# Mutating a Minibinder against the Repressor NrdR

The target is NrdR from Actinomycetes, a transcriptional repressor that controls ribonucleotide reductase genes in bacteria. The binder is a 63-residue minibinder.

Target sequence: MHCPFCRHPDSRVVDSRETDEGQAIRRRRSCPECGRRFTTVETAVLAVVKRSGVTEPFSREKVIRGVRRSCQGRQVDDDALNVLAQKVEDAVRGLGTPEIPSHEVGLAILGRCANWMRSPT

Starting binder sequence: MEFDEELLKLVEPLVKEGKGDFRYILSIKVADGLLYVEFLYKKNGLMIKKTFIIDKKDYKVLQ

Every structure and every outcome below was computed; nothing here was measured in an assay.

## The site and the first template

The binder faced a largely β-stranded surface of the target. Its centre was the stretch from F38 to A47, flanked by the N-terminal residues M1 to R7, the segment G53 to P57, and P98 and E99. R36 lay at one edge.

The binder's strand 3 ran alongside the target's central stretch. The backbones of M47, K49, T51 and I53 hydrogen-bonded to those of the target's V45, T43, V41 and T39. Around this pairing, side chains supplied charge and greasy contact. The binder's R23 and K42 formed salt bridges with the target's E99, K50 with E42, and D58 with R36. L10, F52, I54 and L62 packed against the N-terminal segment, chiefly P4 and F5.

This design was the first template. A mutant replaced it only if its modelled interface was better.

## F52→Y

The first mutant carried F52→Y, in strand 3, and the modelled interface improved. F52 had packed on the target's P4, F38 and T40, and Y52 packed on the same three. Elsewhere, L10 lost F5, L40 lost E56, and D58 lost its salt bridge with R36. The listed contacts therefore do not explain the gain; tyrosine keeps the aromatic ring and adds a hydroxyl, which may suit a site with both greasy and polar neighbours. F52→Y entered the template.

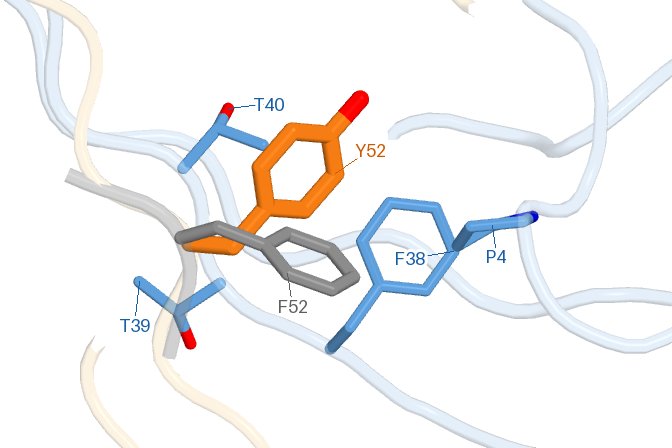
F52→Y beside the target's P4, F38, T39 and T40, with the old side chain gray, the new one orange and the target's residues blue. Here and below, any dashes link polar atoms that lie close in one sampled model; the text follows the consensus of the predictions, so the two can differ.

## E17→V, Y41→I and L62→K

The next mutant combined E17→V in a loop, Y41→I in strand 2 and L62→K in helix 2. Its modelled interface deteriorated. In the template, the E17 side chain hydrogen-bonded to the backbone of the target's H2, Y41 hydrogen-bonded to E42, and L62 packed on F5. None of the three replacements kept a steady contact. Valine and isoleucine cannot form side-chain hydrogen bonds, and lysine puts a charge where a greasy side chain had met F5. Any of these losses could have contributed, but the mutations were not separated. The template stayed as it was.

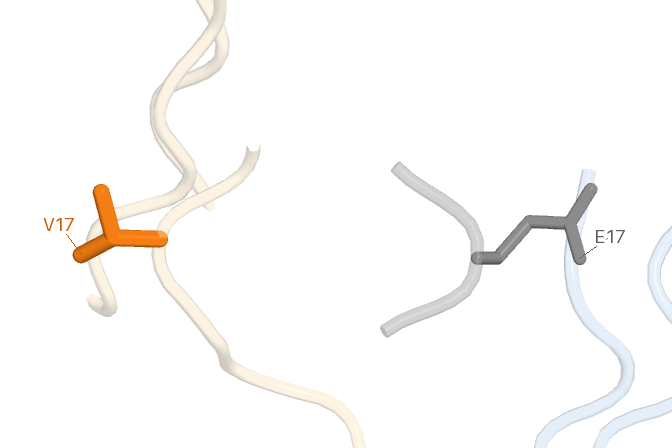
E17→V, with no target residue close enough to be drawn.

## K49→F

K49→F was tested alone in strand 3, and the modelled interface deteriorated severely. K49 had paired through its backbone with the target's T43 while its side chain packed on T43 and V45. With F49, the model could no longer place the binder with confidence, so no new contacts can be read. Phenylalanine removes lysine's positive charge and flexible chain, which may be what this position needs. The template was kept.

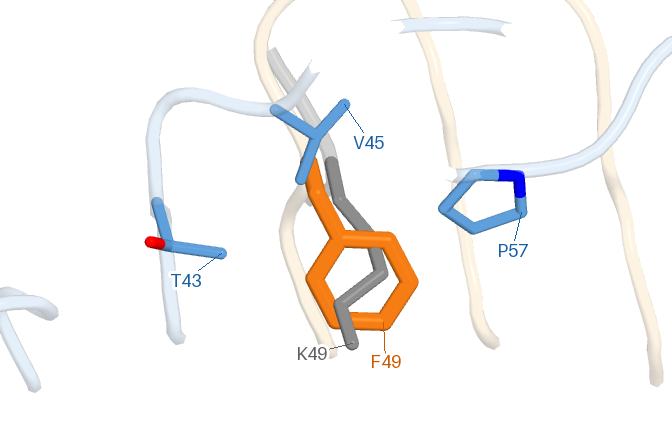
K49→F laid onto the template's pose, near the target's T43, V45 and P57.

## K50→N, T51→H and I54→Y

Three mutations in strand 3 came together here: K50→N, T51→H and I54→Y. A severe deterioration of the modelled interface followed, again without a reliable placement of the binder. In the template, K50 formed a salt bridge with the target's E42 and packed on T40 and E42, T51 paired through its backbone with V41, and I54 packed on F5. Asparagine is uncharged and cannot replace the salt bridge, a likely part of the loss. The share of each mutation is unknown. The template did not change.

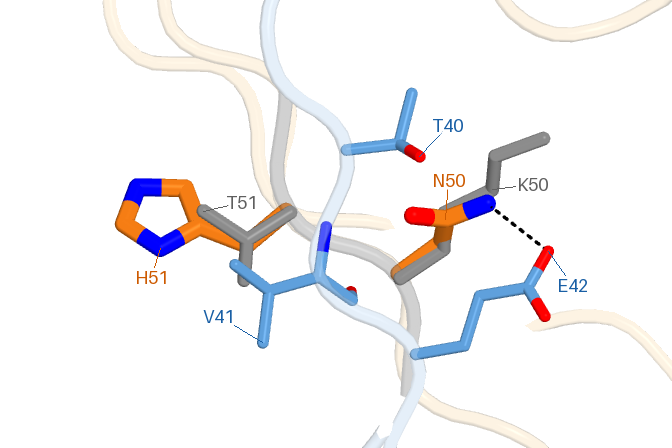
K50→N and T51→H near the target's T40, V41 and E42.

## L46→Y

With L46→Y, also in strand 3, the modelled interface deteriorated. L46 had no steady contact with the target, whereas Y46 lightly touched P98. Elsewhere, R23 regained its salt bridge with E99 and L40 regained E56, while Y24 lost T55. On contacts alone this looks like no loss, so the contacts leave the result unexplained. L46 remained in the template.

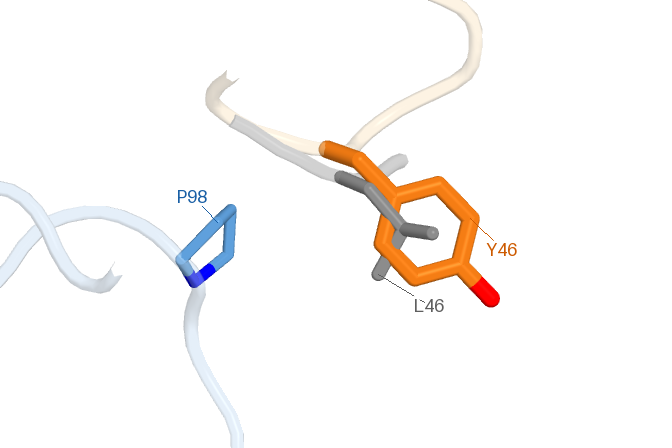
L46→Y near the target's P98.

## I54→Q

I54→Q isolated one of the strand 3 positions mutated earlier. The modelled interface deteriorated, although both I54 and Q54 packed on the target's F5. L40 gained E56 and P57, and Y52 lost T40. The likely reason is polarity: glutamine's amide is a poorer partner for an aromatic ring than isoleucine's hydrocarbon side chain. The template kept I54.

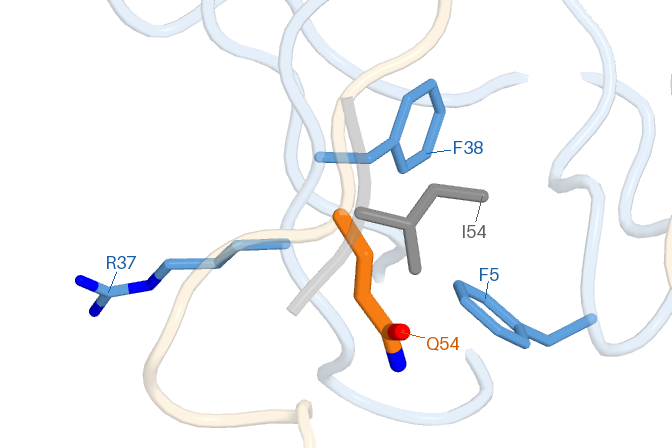
I54→Q near the target's F5, R37 and F38.

## L14→Y, K49→F and L62→E

This mutant joined L14→Y in helix 1, K49→F in strand 3 and L62→E in helix 2. The modelled interface deteriorated severely, and the binder had no trustworthy placement. L14 had packed on the target's P4, K49 had paired with T43, and L62 had packed on F5. K49→F had already done comparable damage alone, so it could account for this result by itself, and nothing firm can be said about Y14 or E62. The mutant was set aside.

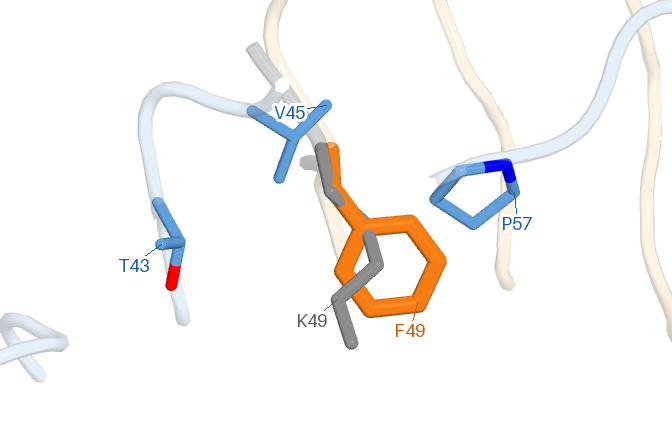
K49→F near the target's T43, V45 and P57.

## L62→M

Alone in helix 2, L62→M caused the modelled interface to deteriorate. L62 had packed on the target's F5; M62 had no steady contact, though L40 gained E56. Methionine is also hydrophobic, so greasiness alone did not preserve the contact, and its loss may explain the decline. L62 stayed.

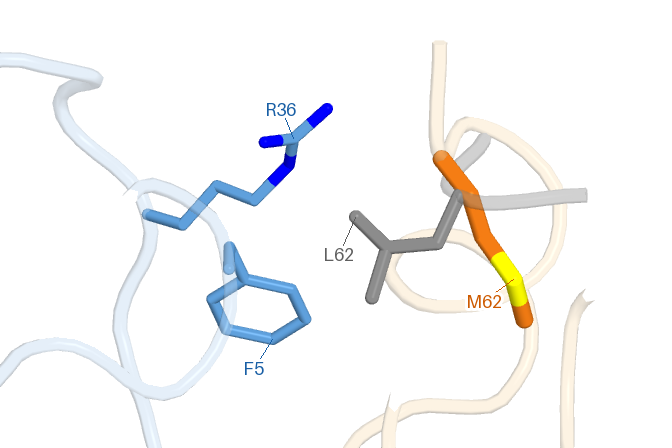
L62→M near the target's F5 and R36.

## M47→L

M47→L, in strand 3, also led to a deteriorated modelled interface. L47 kept the backbone pairing with the target's V45 and the packing on V45 and A47, but lost M47's contact with E99. The neighbouring K49 also lost V45. This reduced packing may account for the result. The template retained M47.

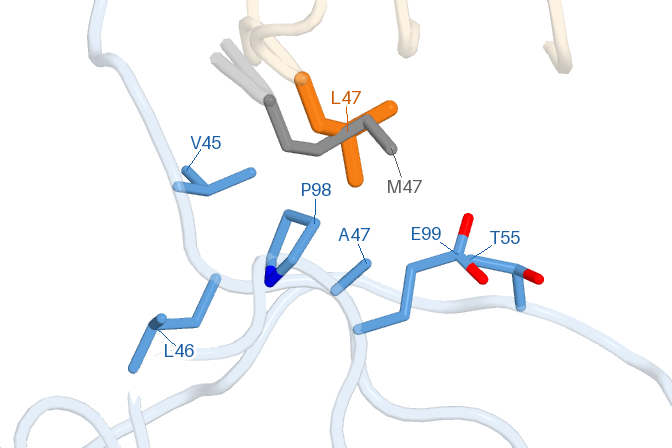
M47→L among the target's V45, L46, A47, T55, P98 and E99.

## L14→Q

In helix 1, L14→Q was tested alone, and the modelled interface deteriorated. L14 had packed on the target's P4. Q14 turned to H2, packing on it and hydrogen-bonding to its backbone through the side chain. L40 also gained E56, and D58 regained its salt bridge with R36. Even so, the new polar contacts did not compensate in the prediction, perhaps because the greasy contact with P4 was worth more. L14 was kept.

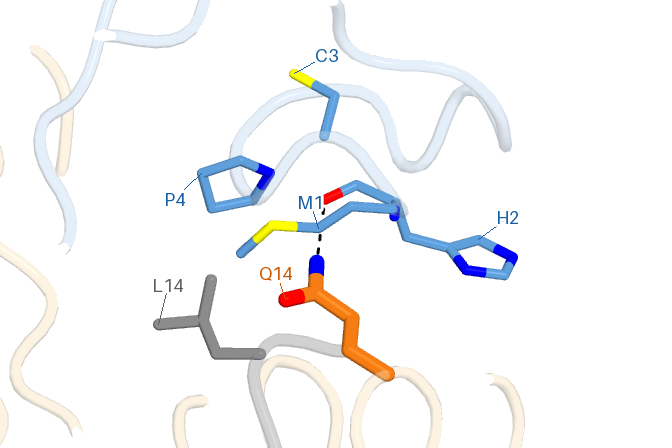
L14→Q near the target's M1, H2, C3 and P4.

## K42→T, M47→I and K49→R

K42→T in strand 2 was combined with M47→I and K49→R in strand 3. The modelled interface deteriorated. T42 lost K42's salt bridge with the target's E99, as an uncharged side chain must. I47 kept all of M47's contacts, and R49 kept the backbone pairing with T43 but packed only on V45. D58 regained its salt bridge with R36. The lost charge pair is a plausible cause, but the combination does not prove it. The template was unchanged.

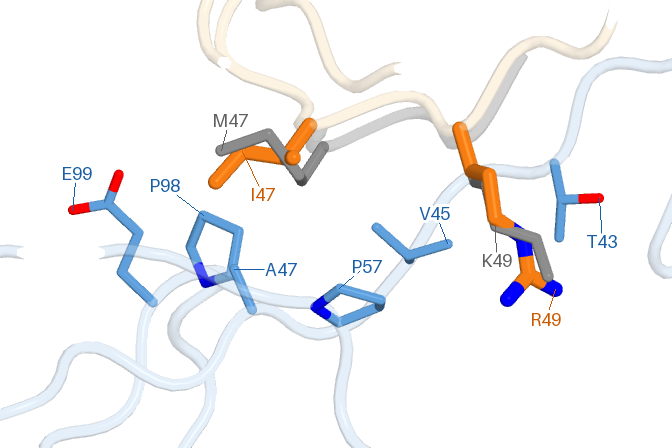
M47→I and K49→R among the target's T43, V45, A47, P57, P98 and E99.

## E17→D

E17→D shortened an acidic side chain in the loop after helix 1, and the modelled interface improved. E17 had packed on the target's H2 and hydrogen-bonded to its backbone; D17 only grazed H2. K19 gained a contact with M1. The negative charge was preserved, but the contacts do not show why the shorter residue scored better. E17→D joined F52→Y in the template.

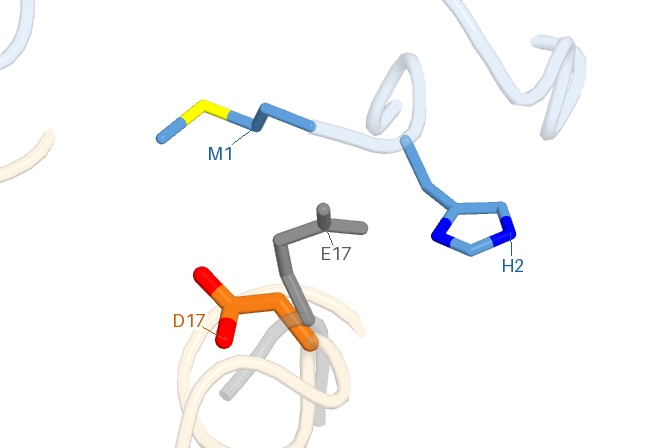
E17→D near the target's M1 and H2.

## K50→R, D58→E and L62→N

This mutant brought together K50→R in strand 3 with D58→E and L62→N in helix 2. The modelled interface improved. R50 kept the salt bridge with the target's E42 and the packing on M1 and E42, but lost T40. E58 still packed on F5 and R36 and now formed a salt bridge with R36. L62 had only lightly touched P4 and F5, whereas N62 packed on F5 and hydrogen-bonded to its backbone through the side chain. D17 gained packing on H2, and K19 lost M1. The new polar contacts in helix 2 may have helped, but the gain belongs to the set. All three mutations entered the template.

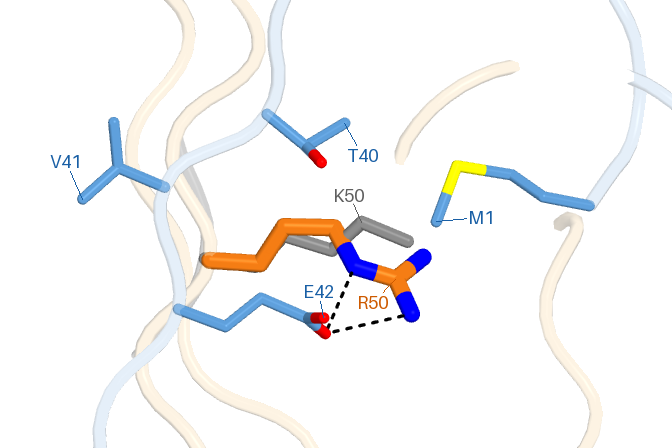
K50→R near the target's M1, T40, V41 and E42.

## E2→H, K49→I and K60→E

E2→H near the N-terminus, K49→I in strand 3 and K60→E in helix 2 were made together, and the modelled interface deteriorated severely. Positions 2 and 60 had no steady target contact before or after. I49 kept the backbone pairing with the target's T43 and packed on V45 and P57, but lost the packing on T43. Elsewhere, D17's backbone hydrogen bond to H2 disappeared, as did the salt bridges R23–E99 and E58–R36. Loss of lysine's charge at position 49 may have contributed, though the mutations were not isolated. The template stood.

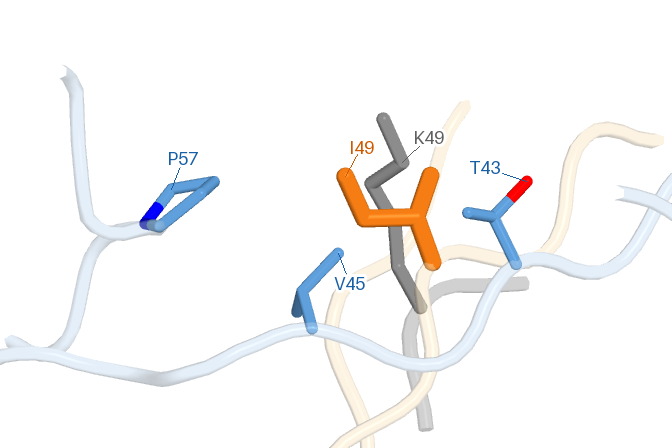
K49→I near the target's T43, V45 and P57.

## K57→R

K57→R, in helix 2, left the modelled interface essentially unchanged. Neither side chain had a steady target contact, and the positive charge was conserved, which fits the neutral result. N62 did lose its hydrogen bond to the backbone of F5. With no clear gain, K57 stayed in the template.

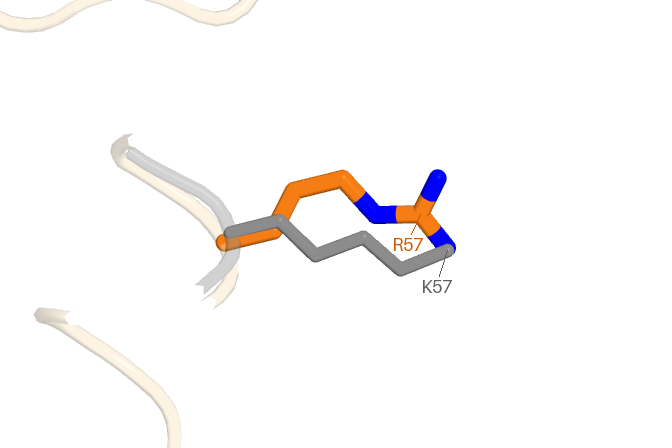
K57→R, with no target residue close enough to be drawn.

## K42→R

For K42→R in strand 2, the modelled interface was again about the same. R42 kept the salt bridge with the target's E99 and added packing on P98, which M47 also gained. Against this, D17 lost its backbone hydrogen bond to H2, and N62 lost its bond to F5. Conserved charge probably explains why so little changed. K42 was retained.

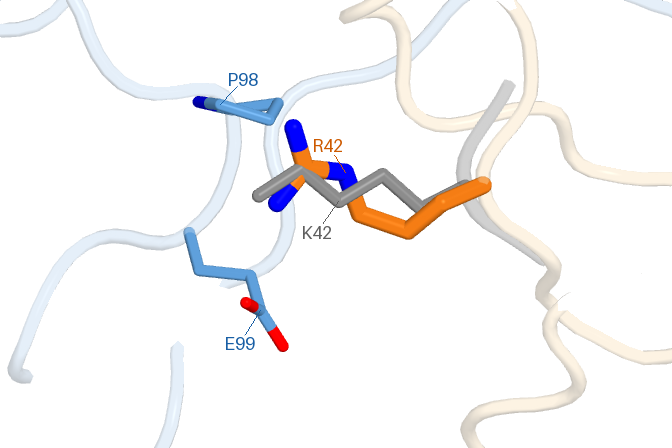
K42→R near the target's P98 and E99.

## P13→F

P13→F placed an aromatic residue in helix 1, and the modelled interface deteriorated. P13 had only brushed the target's R7, whereas F13 packed on H2, P4 and R7, and L10 gained P4. D17 exchanged its backbone hydrogen bond to H2 for one from its side chain to H2's backbone, and Y59 lost P4. More contact at position 13 did not mean a better prediction, and the contacts do not settle why. P13 stayed.

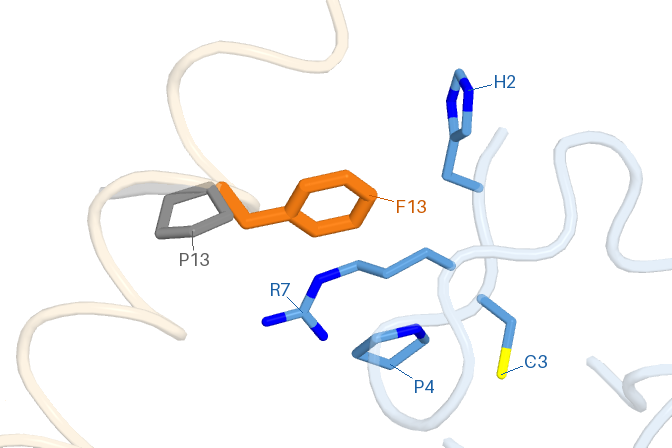
P13→F near the target's H2, C3, P4 and R7.

## The final design

The best design was therefore the template carrying F52→Y, E17→D, K50→R, D58→E and L62→N. Its modelled interface was much improved over the starting design and was predicted with confidence.

Final binder sequence: MEFDEELLKLVEPLVKDGKGDFRYILSIKVADGLLYVEFLYKKNGLMIKRTYIIDKKEYKVNQ

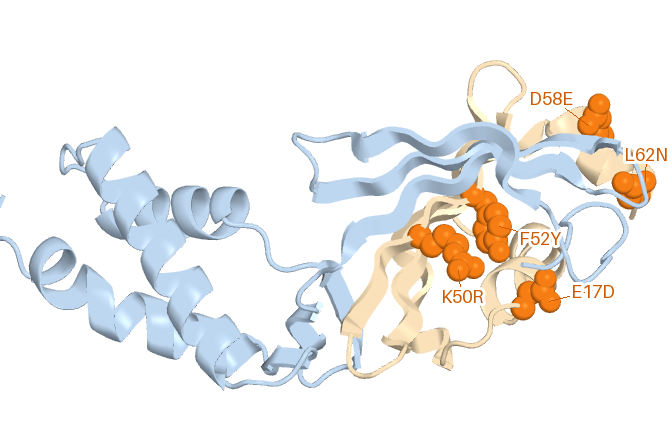
The whole final complex, with the target pale blue, the binder pale orange and the side chains that differ from the start as orange spheres.

## What this target wants from a binder

The predictions favor a binder strand paired with the target's T39 to V45, through the backbones of positions 47, 49, 51 and 53. Pairing alone is not enough, because side chains on that strand still matter. Position 49 favors lysine: phenylalanine was severely unfavorable alone, while isoleucine and arginine appeared only in losing combinations. Position 47 favors methionine over leucine.

Charge should be matched. A positive residue at 50 suits the target's E42, and lysine or arginine at 42 suits E99. An acidic residue at 58 can pair with R36; glutamate did so in the final design, though its own contribution was not isolated.

Near the target's N-terminal segment, the predictions favor leucine at 14 and isoleucine at 54 over glutamine, and tyrosine at 52 over phenylalanine. Position 17 favors aspartate over glutamate, for reasons the contacts leave open. At 62, leucine was better than methionine, and asparagine arrived with an improvement, but only in company.

What to avoid is the loss of these charges, polar substitutions at the greasy positions 14 and 54, and added aromatic bulk at 13 or 46, where extra contact brought no predicted benefit.